# Fitting a minibinder to a PaaI family thioesterase

The surface this binder covered was mostly loops: a patch of nonpolar side chains and exposed backbone, bordered by charged residues and the start of the protein chain. It belonged to a PaaI family thioesterase from Bacillota, and the binder was a helical protein of 66 residues.

Target sequence: MPNIEKLKQFFAKDLFALSLGIEIVDIKEHQATCELILKETHYNAGGSVQGGVLFTLGDFAFAVASNSAGFLTVSLNNTISYFSPPKGNKLTATATRLNSTKRTCIYEVSLLDTYDTLVAKMTVTGYIKDIPLDVV

Starting binder sequence: SVNYSEEEKAAKLARYEAVKAGQAELTEEEREEAAEFYKELHPLRSKGESTELEDDLLYVLRDILF

Folding the sequences together gives this model.
Amino acid sequence: MPNIEKLKQFFAKDLFALSLGIEIVDIKEHQATCELILKETHYNAGGSVQGGVLFTLGDFAFAVASNSAGFLTVSLNNTISYFSPPKGNKLTATATRLNSTKRTCIYEVSLLDTYDTLVAKMTVTGYIKDIPLDVV
Amino acid sequence: SVNYSEEEKAAKLARYEAVKAGQAELTEEEREEAAEFYKELHPLRSKGESTELEDDLLYVLRDILF
Repeated sequence: MPNIEKLKQFFAKDLFALSLGIEIVDIKEHQATCELILKETHYNAGGSVQGGVLFTLGDFAFAVASNSAGFLTVSLNNTISYFSPPKGNKLTATATRLNSTKRTCIYEVSLLDTYDTLVAKMTVTGYIKDIPLDVV
Repeated sequence: SVNYSEEEKAAKLARYEAVKAGQAELTEEEREEAAEFYKELHPLRSKGESTELEDDLLYVLRDILF
């Protein structure tokens, strides 16, 4: 059973994610949801949302979901596909576990815009280290 | 509980493996017990003090609860 308050305390140390305005919205078994309210600094010179913003939001959702079991888990591979420019000012990422082994995990991350359009999707392979986190 | 007998731990493992396989569901009371059991097992693994059976329990509970 994930402990959202301990996970929020742990991830408060991720200053990069905080600087983007990423927030943890919900954590349940095998799943985490994070969101971000878009600001001027999130747009590229062409007026589109930076792909790196979408990537970072999705990677953070993966990190929250995967680290919730209390063992440090890191990304080995991230693949993102961008389907369409986001509309509105809110992005939502939901990371859901597809599978795990003793030392690996595989997550899918869906990235939605304000209107619930799927604007990007990630697949993340994680490695579960034998290093405890105080989040259980 | 880490204080379960070896027989009780083996029975818990069989039950949790059935839940992981989609062949059973935990009651709410059992889910609460499982969560507390995970909290007891987690530091034992971290300290290298867990048995093989306790490691098996930790991994199956991780898959059920997280």

The binder's second helix lay against the target's Met1, its loop from Ala69 to Phe71, and its tail around Pro132 and Val136. The third helix met the same loop and reached the target's Arg97 and Lys102. Every structure and outcome here was computed, and none has been tested in the lab. Each trial mutated the running best, initially the starting binder.

## Trial 1: Y38H

With Y38H, in the second helix, predicted affinity fell sharply. The binder's Tyr38 had hydrogen-bonded to the target's Ala69 backbone and rested against Val136, whereas the variant could not be placed reliably. Histidine can also form hydrogen bonds, but it may have been too short to do both jobs.

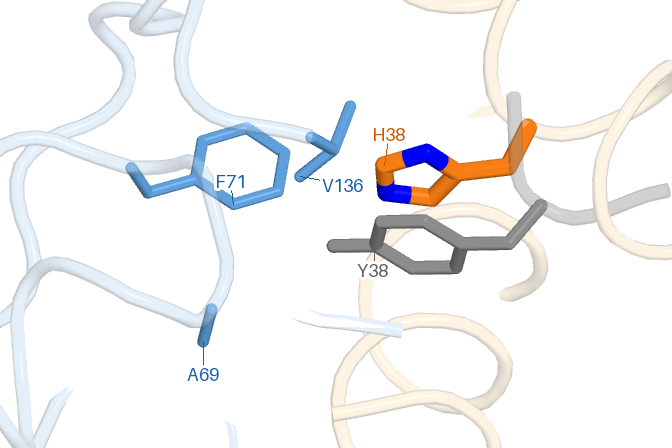
Y38H near the target's Ala69, Phe71 and Val136, with the old side chain gray, the new one orange and target residues blue. Each close-up shows one of several predicted models, with close polar atoms joined by dashes; the discussion ignores those that don't recur across predictions.

## Trial 2: K39Y

Predicted affinity fell with K39Y, one position along. The binder's Lys39 had leaned on the target's Val136. No dependable binding arrangement emerged with tyrosine, so a poor fit for the bulky ring was only a guess.

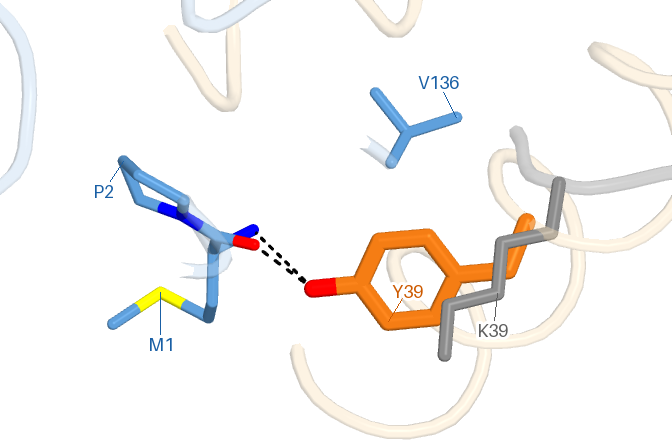
K39Y beside the target's Met1, Pro2 and Val136.

## Trial 3: R31F, R62Q and F66M

Together, R31F, R62Q and F66M brought a steep fall in predicted affinity. The binder's Arg31 had formed a salt bridge with the target's Glu29, while Arg62 had hydrogen-bonded to the target's backbone at Thr101 and Lys102. Phe66, the binder's last residue, had covered the target's Met1, Pro2, Ser68 and Ala69. The variant's placement was uncertain, and no single mutation could be blamed.

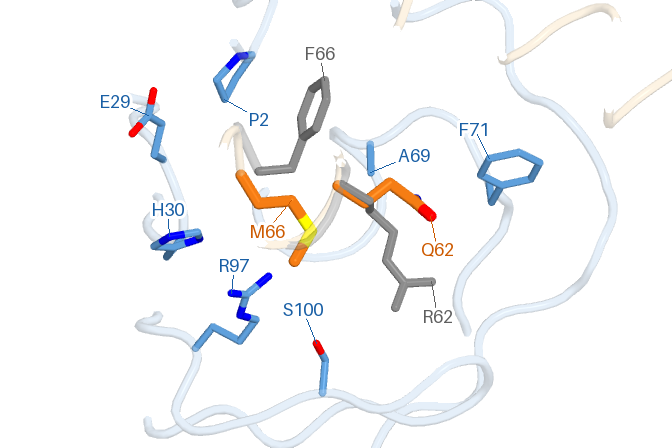
F66M and R62Q laid onto the earlier pose, among target residues including Pro2, His30, Ala69 and Phe71.

## Trial 4: L65Y

At the end of the third helix, L65Y made predicted affinity rise. The binder's Leu65 had shared a backbone hydrogen bond with the target's Met1. Tyrosine instead lay against both Met1 and Glu29, and its broad ring may have outweighed hydrogen bonds lost nearby. This variant became the running best.

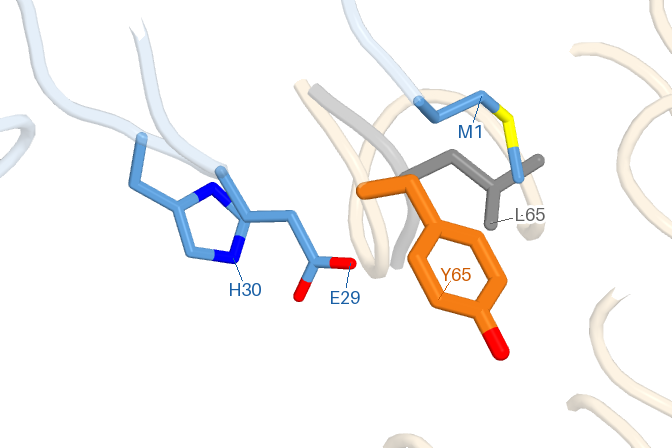
L65Y with the target's Met1, Glu29 and His30.

## Trial 5: A35Y and R45F

Pairing A35Y with R45F in the second helix left predicted affinity about level. Tyr35 kept alanine's contact with the target's Met1 and added a hydrogen bond to its backbone. Phe45 touched the target's Phe71 and Asp130 but gave up arginine's salt bridge to the latter. Gains and losses may have cancelled, and the pair was not kept.

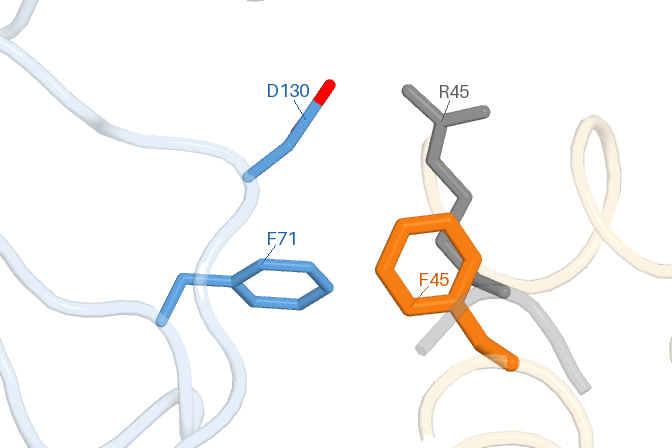
R45F next to the target's Phe71 and Asp130.

## Trial 6: R45F, D55R and Y65L

Predicted affinity rose when R45F and D55R were combined with the reversion Y65L. Phe45 exchanged arginine's salt bridge for packing across the target's Phe71, Asp130 and Pro132, plausible because aromatic rings sit well against other rings. Binder position 55 made no lasting contact before or after, and the restored Leu65 only grazed the target. The binder's Tyr59 also gained contact with the target's Phe71 and a hydrogen bond to Asp130. All three mutations were carried forward, their separate effects unknown.

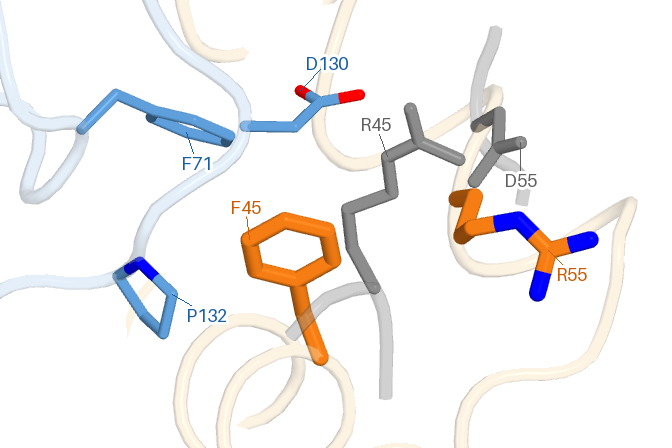
R45F and D55R, shown with the target's Phe71, Asp130 and Pro132.

## Trial 7: Q23E and P43S

Q23E, in a loop, and P43S, in the second helix, produced a rise in predicted affinity. Neither position held a steady contact before or after, although the binder's Lys39 regained the target's Val136. Removing a proline might have relaxed the helix, but the contacts explained little. Both mutations joined the running best.

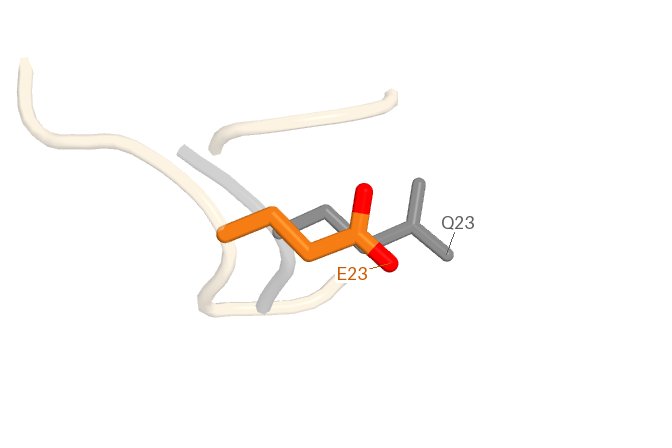
Q23E, with no target residue close enough to be drawn.

## Trial 8: R31Q, H42A and R62I

After R31Q, H42A and R62I, predicted affinity fell a long way. These mutations removed the side chains that had formed a salt bridge to the target's Glu29 and hydrogen bonds to its Gly70 and Lys102 backbone, respectively. No convincing complex emerged, perhaps because too many polar anchors went at once.

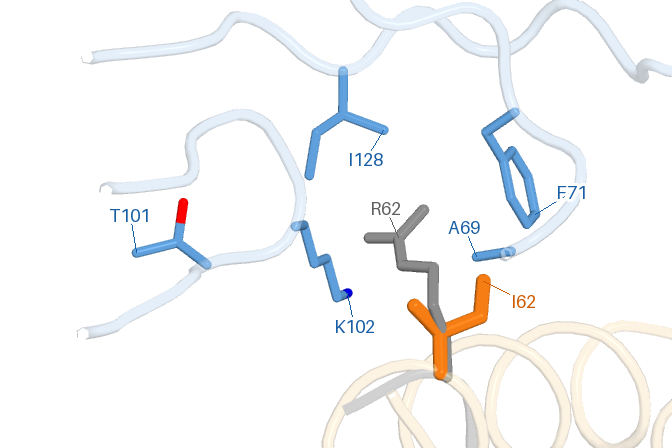
R62I laid onto the earlier pose, near the target's Ala69, Phe71, Lys102 and Ile128.

## Trial 9: R62K

R62K, in the third helix, caused a large fall in predicted affinity. The binder's Arg62 had lain against the target's Ala69, Phe71 and Ile128 while hydrogen-bonding to the Lys102 backbone. Lysine retained only Ala69 and Phe71. Positive charge was apparently not enough without arginine's reach and flat, hydrogen-bonding tip.

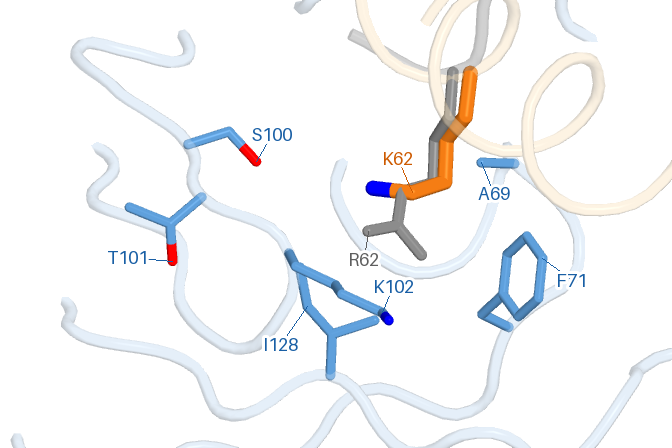
R62K among the target's Ala69, Phe71, Lys102 and Ile128.

## Trial 10: A35Y

With A35Y alone, predicted affinity rose. The binder's Ala35 had touched only the target's Met1, but tyrosine also reached Pro2 and Glu29 and hydrogen-bonded to Glu29. It probably filled room that alanine left empty. In trial 5, on a different background and paired with R45F, it had contacted only Met1, suggesting that its value depended on context. The mutation was kept.

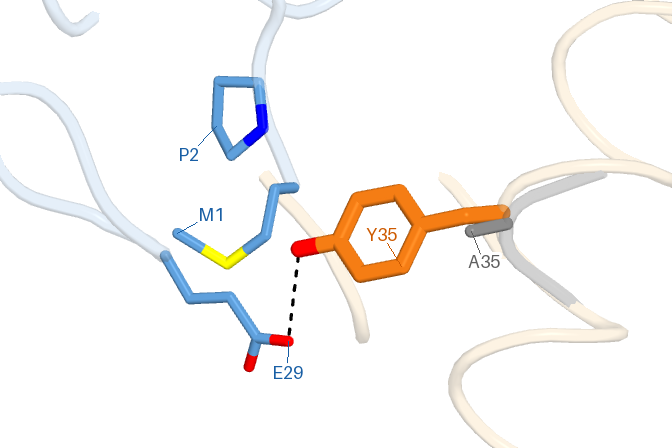
A35Y beside the target's Met1, Pro2 and Glu29.

## Trial 11: R62M

Predicted affinity fell steeply with R62M, and the binder's position on the target became uncertain. Methionine resembles arginine's nonpolar stalk, which could suit the target's Ala69, Phe71 and Ile128. However, its side chain cannot donate a hydrogen bond to the Lys102 backbone, which may have been the problem.

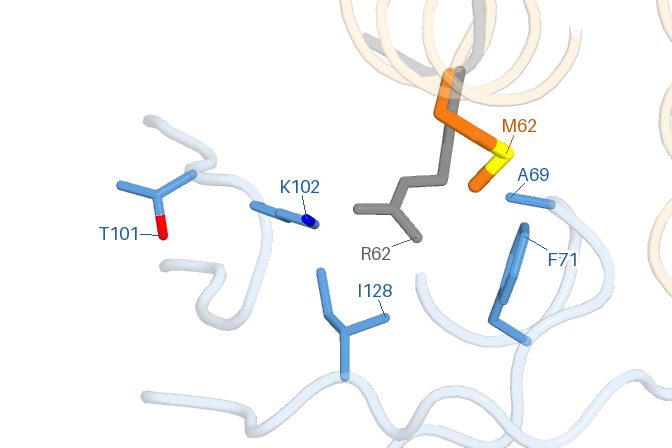
R62M laid onto the earlier pose, with the target's Ala69, Phe71, Lys102 and Ile128.

## Trial 12: E6P

E6P left predicted affinity essentially unchanged. Neither glutamate nor proline made lasting contact with the target from this site in the first helix, which probably explained the tolerance. The running best kept Glu6.

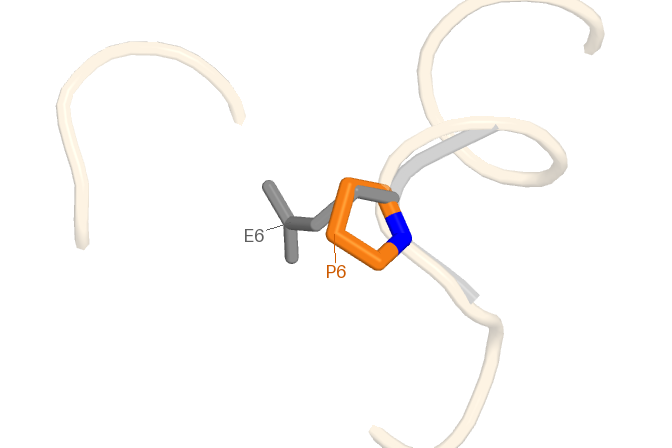
E6P, with no target residue near enough to show.

## Trial 13: E49K and L58A

The combination of E49K and L58A made predicted affinity fall. Binder position 49, in a loop, had no steady contact either way. Leu58, in the third helix, had touched the target's Phe71; alanine did not, and the binder's Arg62 also lost that ring. Poorer coverage of Phe71 was a likely cause, though the charge reversal could have contributed.

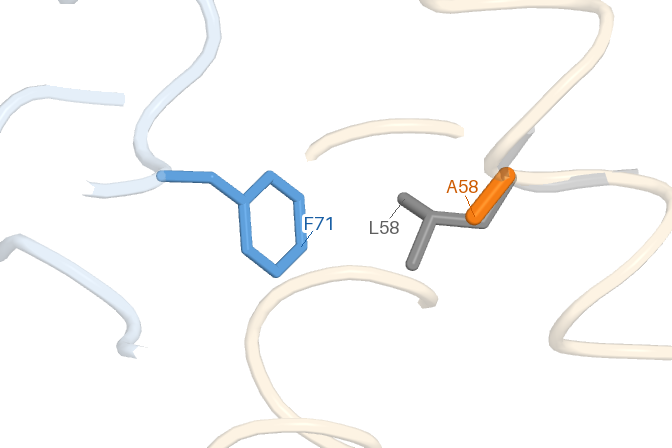
L58A and the target's Phe71.

## Trial 14: D63E, L65K and F66V

A large fall in predicted affinity followed D63E, L65K and F66V at the binder's C-terminal end. Glu63 kept a backbone hydrogen bond to the target's Arg97 but lost aspartate's salt bridge. Lys65, like leucine, only brushed the target, and Val66 lost phenylalanine's hold on the target's Pro2, Ser68 and Ala69. The salt bridge from the binder's Arg31 also vanished, suggesting a wider disturbance that could not be assigned to one mutation.

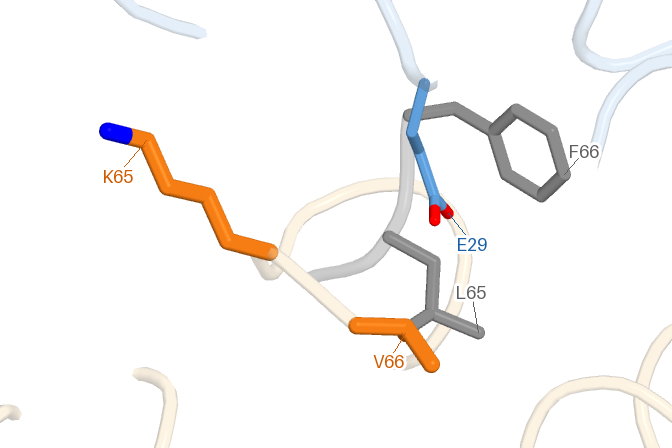
F66V and L65K near the target's Glu29, with the old binder laid onto the new pose.

## Trial 15: R31M

Predicted affinity fell with R31M, in the second helix. Arg31 had both rested on the target's Glu29 and formed a salt bridge with it, while uncharged methionine scarcely reached it. The binder's Tyr35 lost its packing there too, so the charge pair may have helped organize this corner.

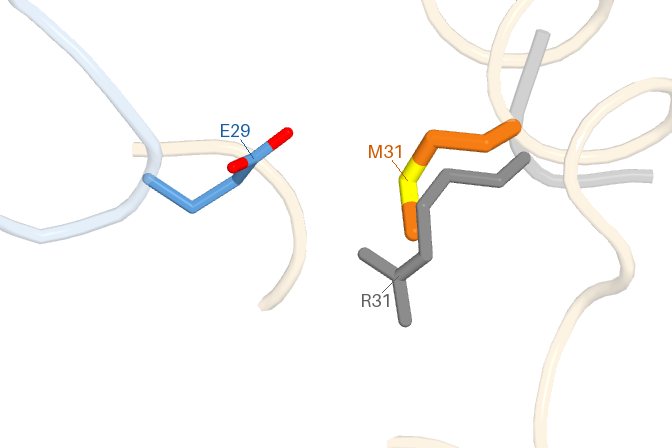
R31M beside the target's Glu29.

## Trial 16: R62K

When R62K was tried on the binder carrying Tyr35, predicted affinity fell, though less steeply than in trial 9. Lysine again kept the target's Ala69 and Phe71 but missed Ile128 and the hydrogen bond to the Lys102 backbone, pointing once more to arginine's shape.

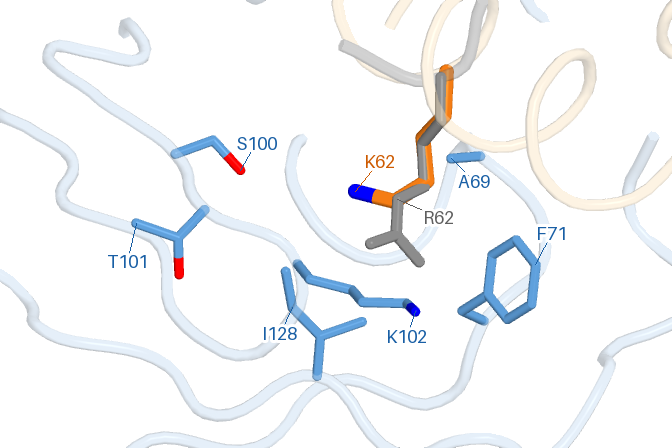
R62K with the target's Ala69, Phe71, Lys102 and Ile128.

## What this target wants from a binder

The best design came from trial 10 and carried Q23E, A35Y, P43S, R45F and D55R. Its predicted affinity was far above that of the starting binder, and its interface was modelled with confidence.

Final binder sequence: SVNYSEEEKAAKLARYEAVKAGEAELTEEEREEAYEFYKELHSLFSKGESTELERDLLYVLRDILF

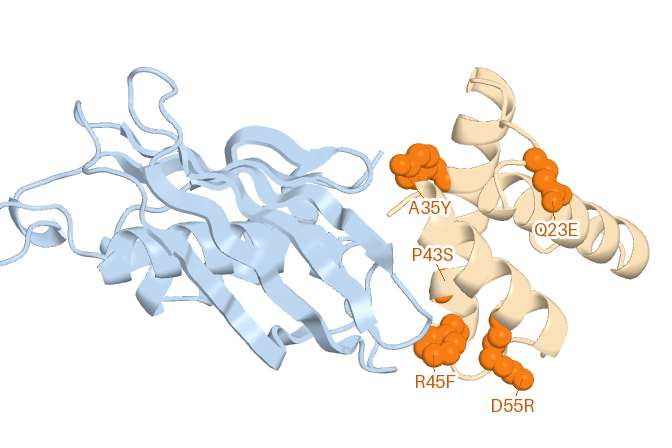
The final complex, with the target pale blue, the binder pale orange and side chains that differ from the start as orange spheres.

The predictions favored arginine at binder position 62, reaching the target's Ile128 and Lys102 backbone. They also favored the binder's Tyr38, bonded to the target's Ala69 backbone, and its Arg31 and Tyr35, which met the target's Glu29 with a positive charge and a hydrogen-bonding ring. Single mutations supported each choice.

Combined mutations gave more tentative support to the binder's nonpolar Phe45 and Leu58 around the target's Phe71, His42 at the target's Gly70 backbone, Asp63 opposite the target's Arg97, and an aromatic Phe66 at the end of the chain.

The predictions argued against lysine or methionine at binder position 62, histidine at 38, tyrosine at 39 and methionine at 31. They favored side chains with the reach and hydrogen-bonding groups to engage this target's loops, and a similar charge or ring was not enough.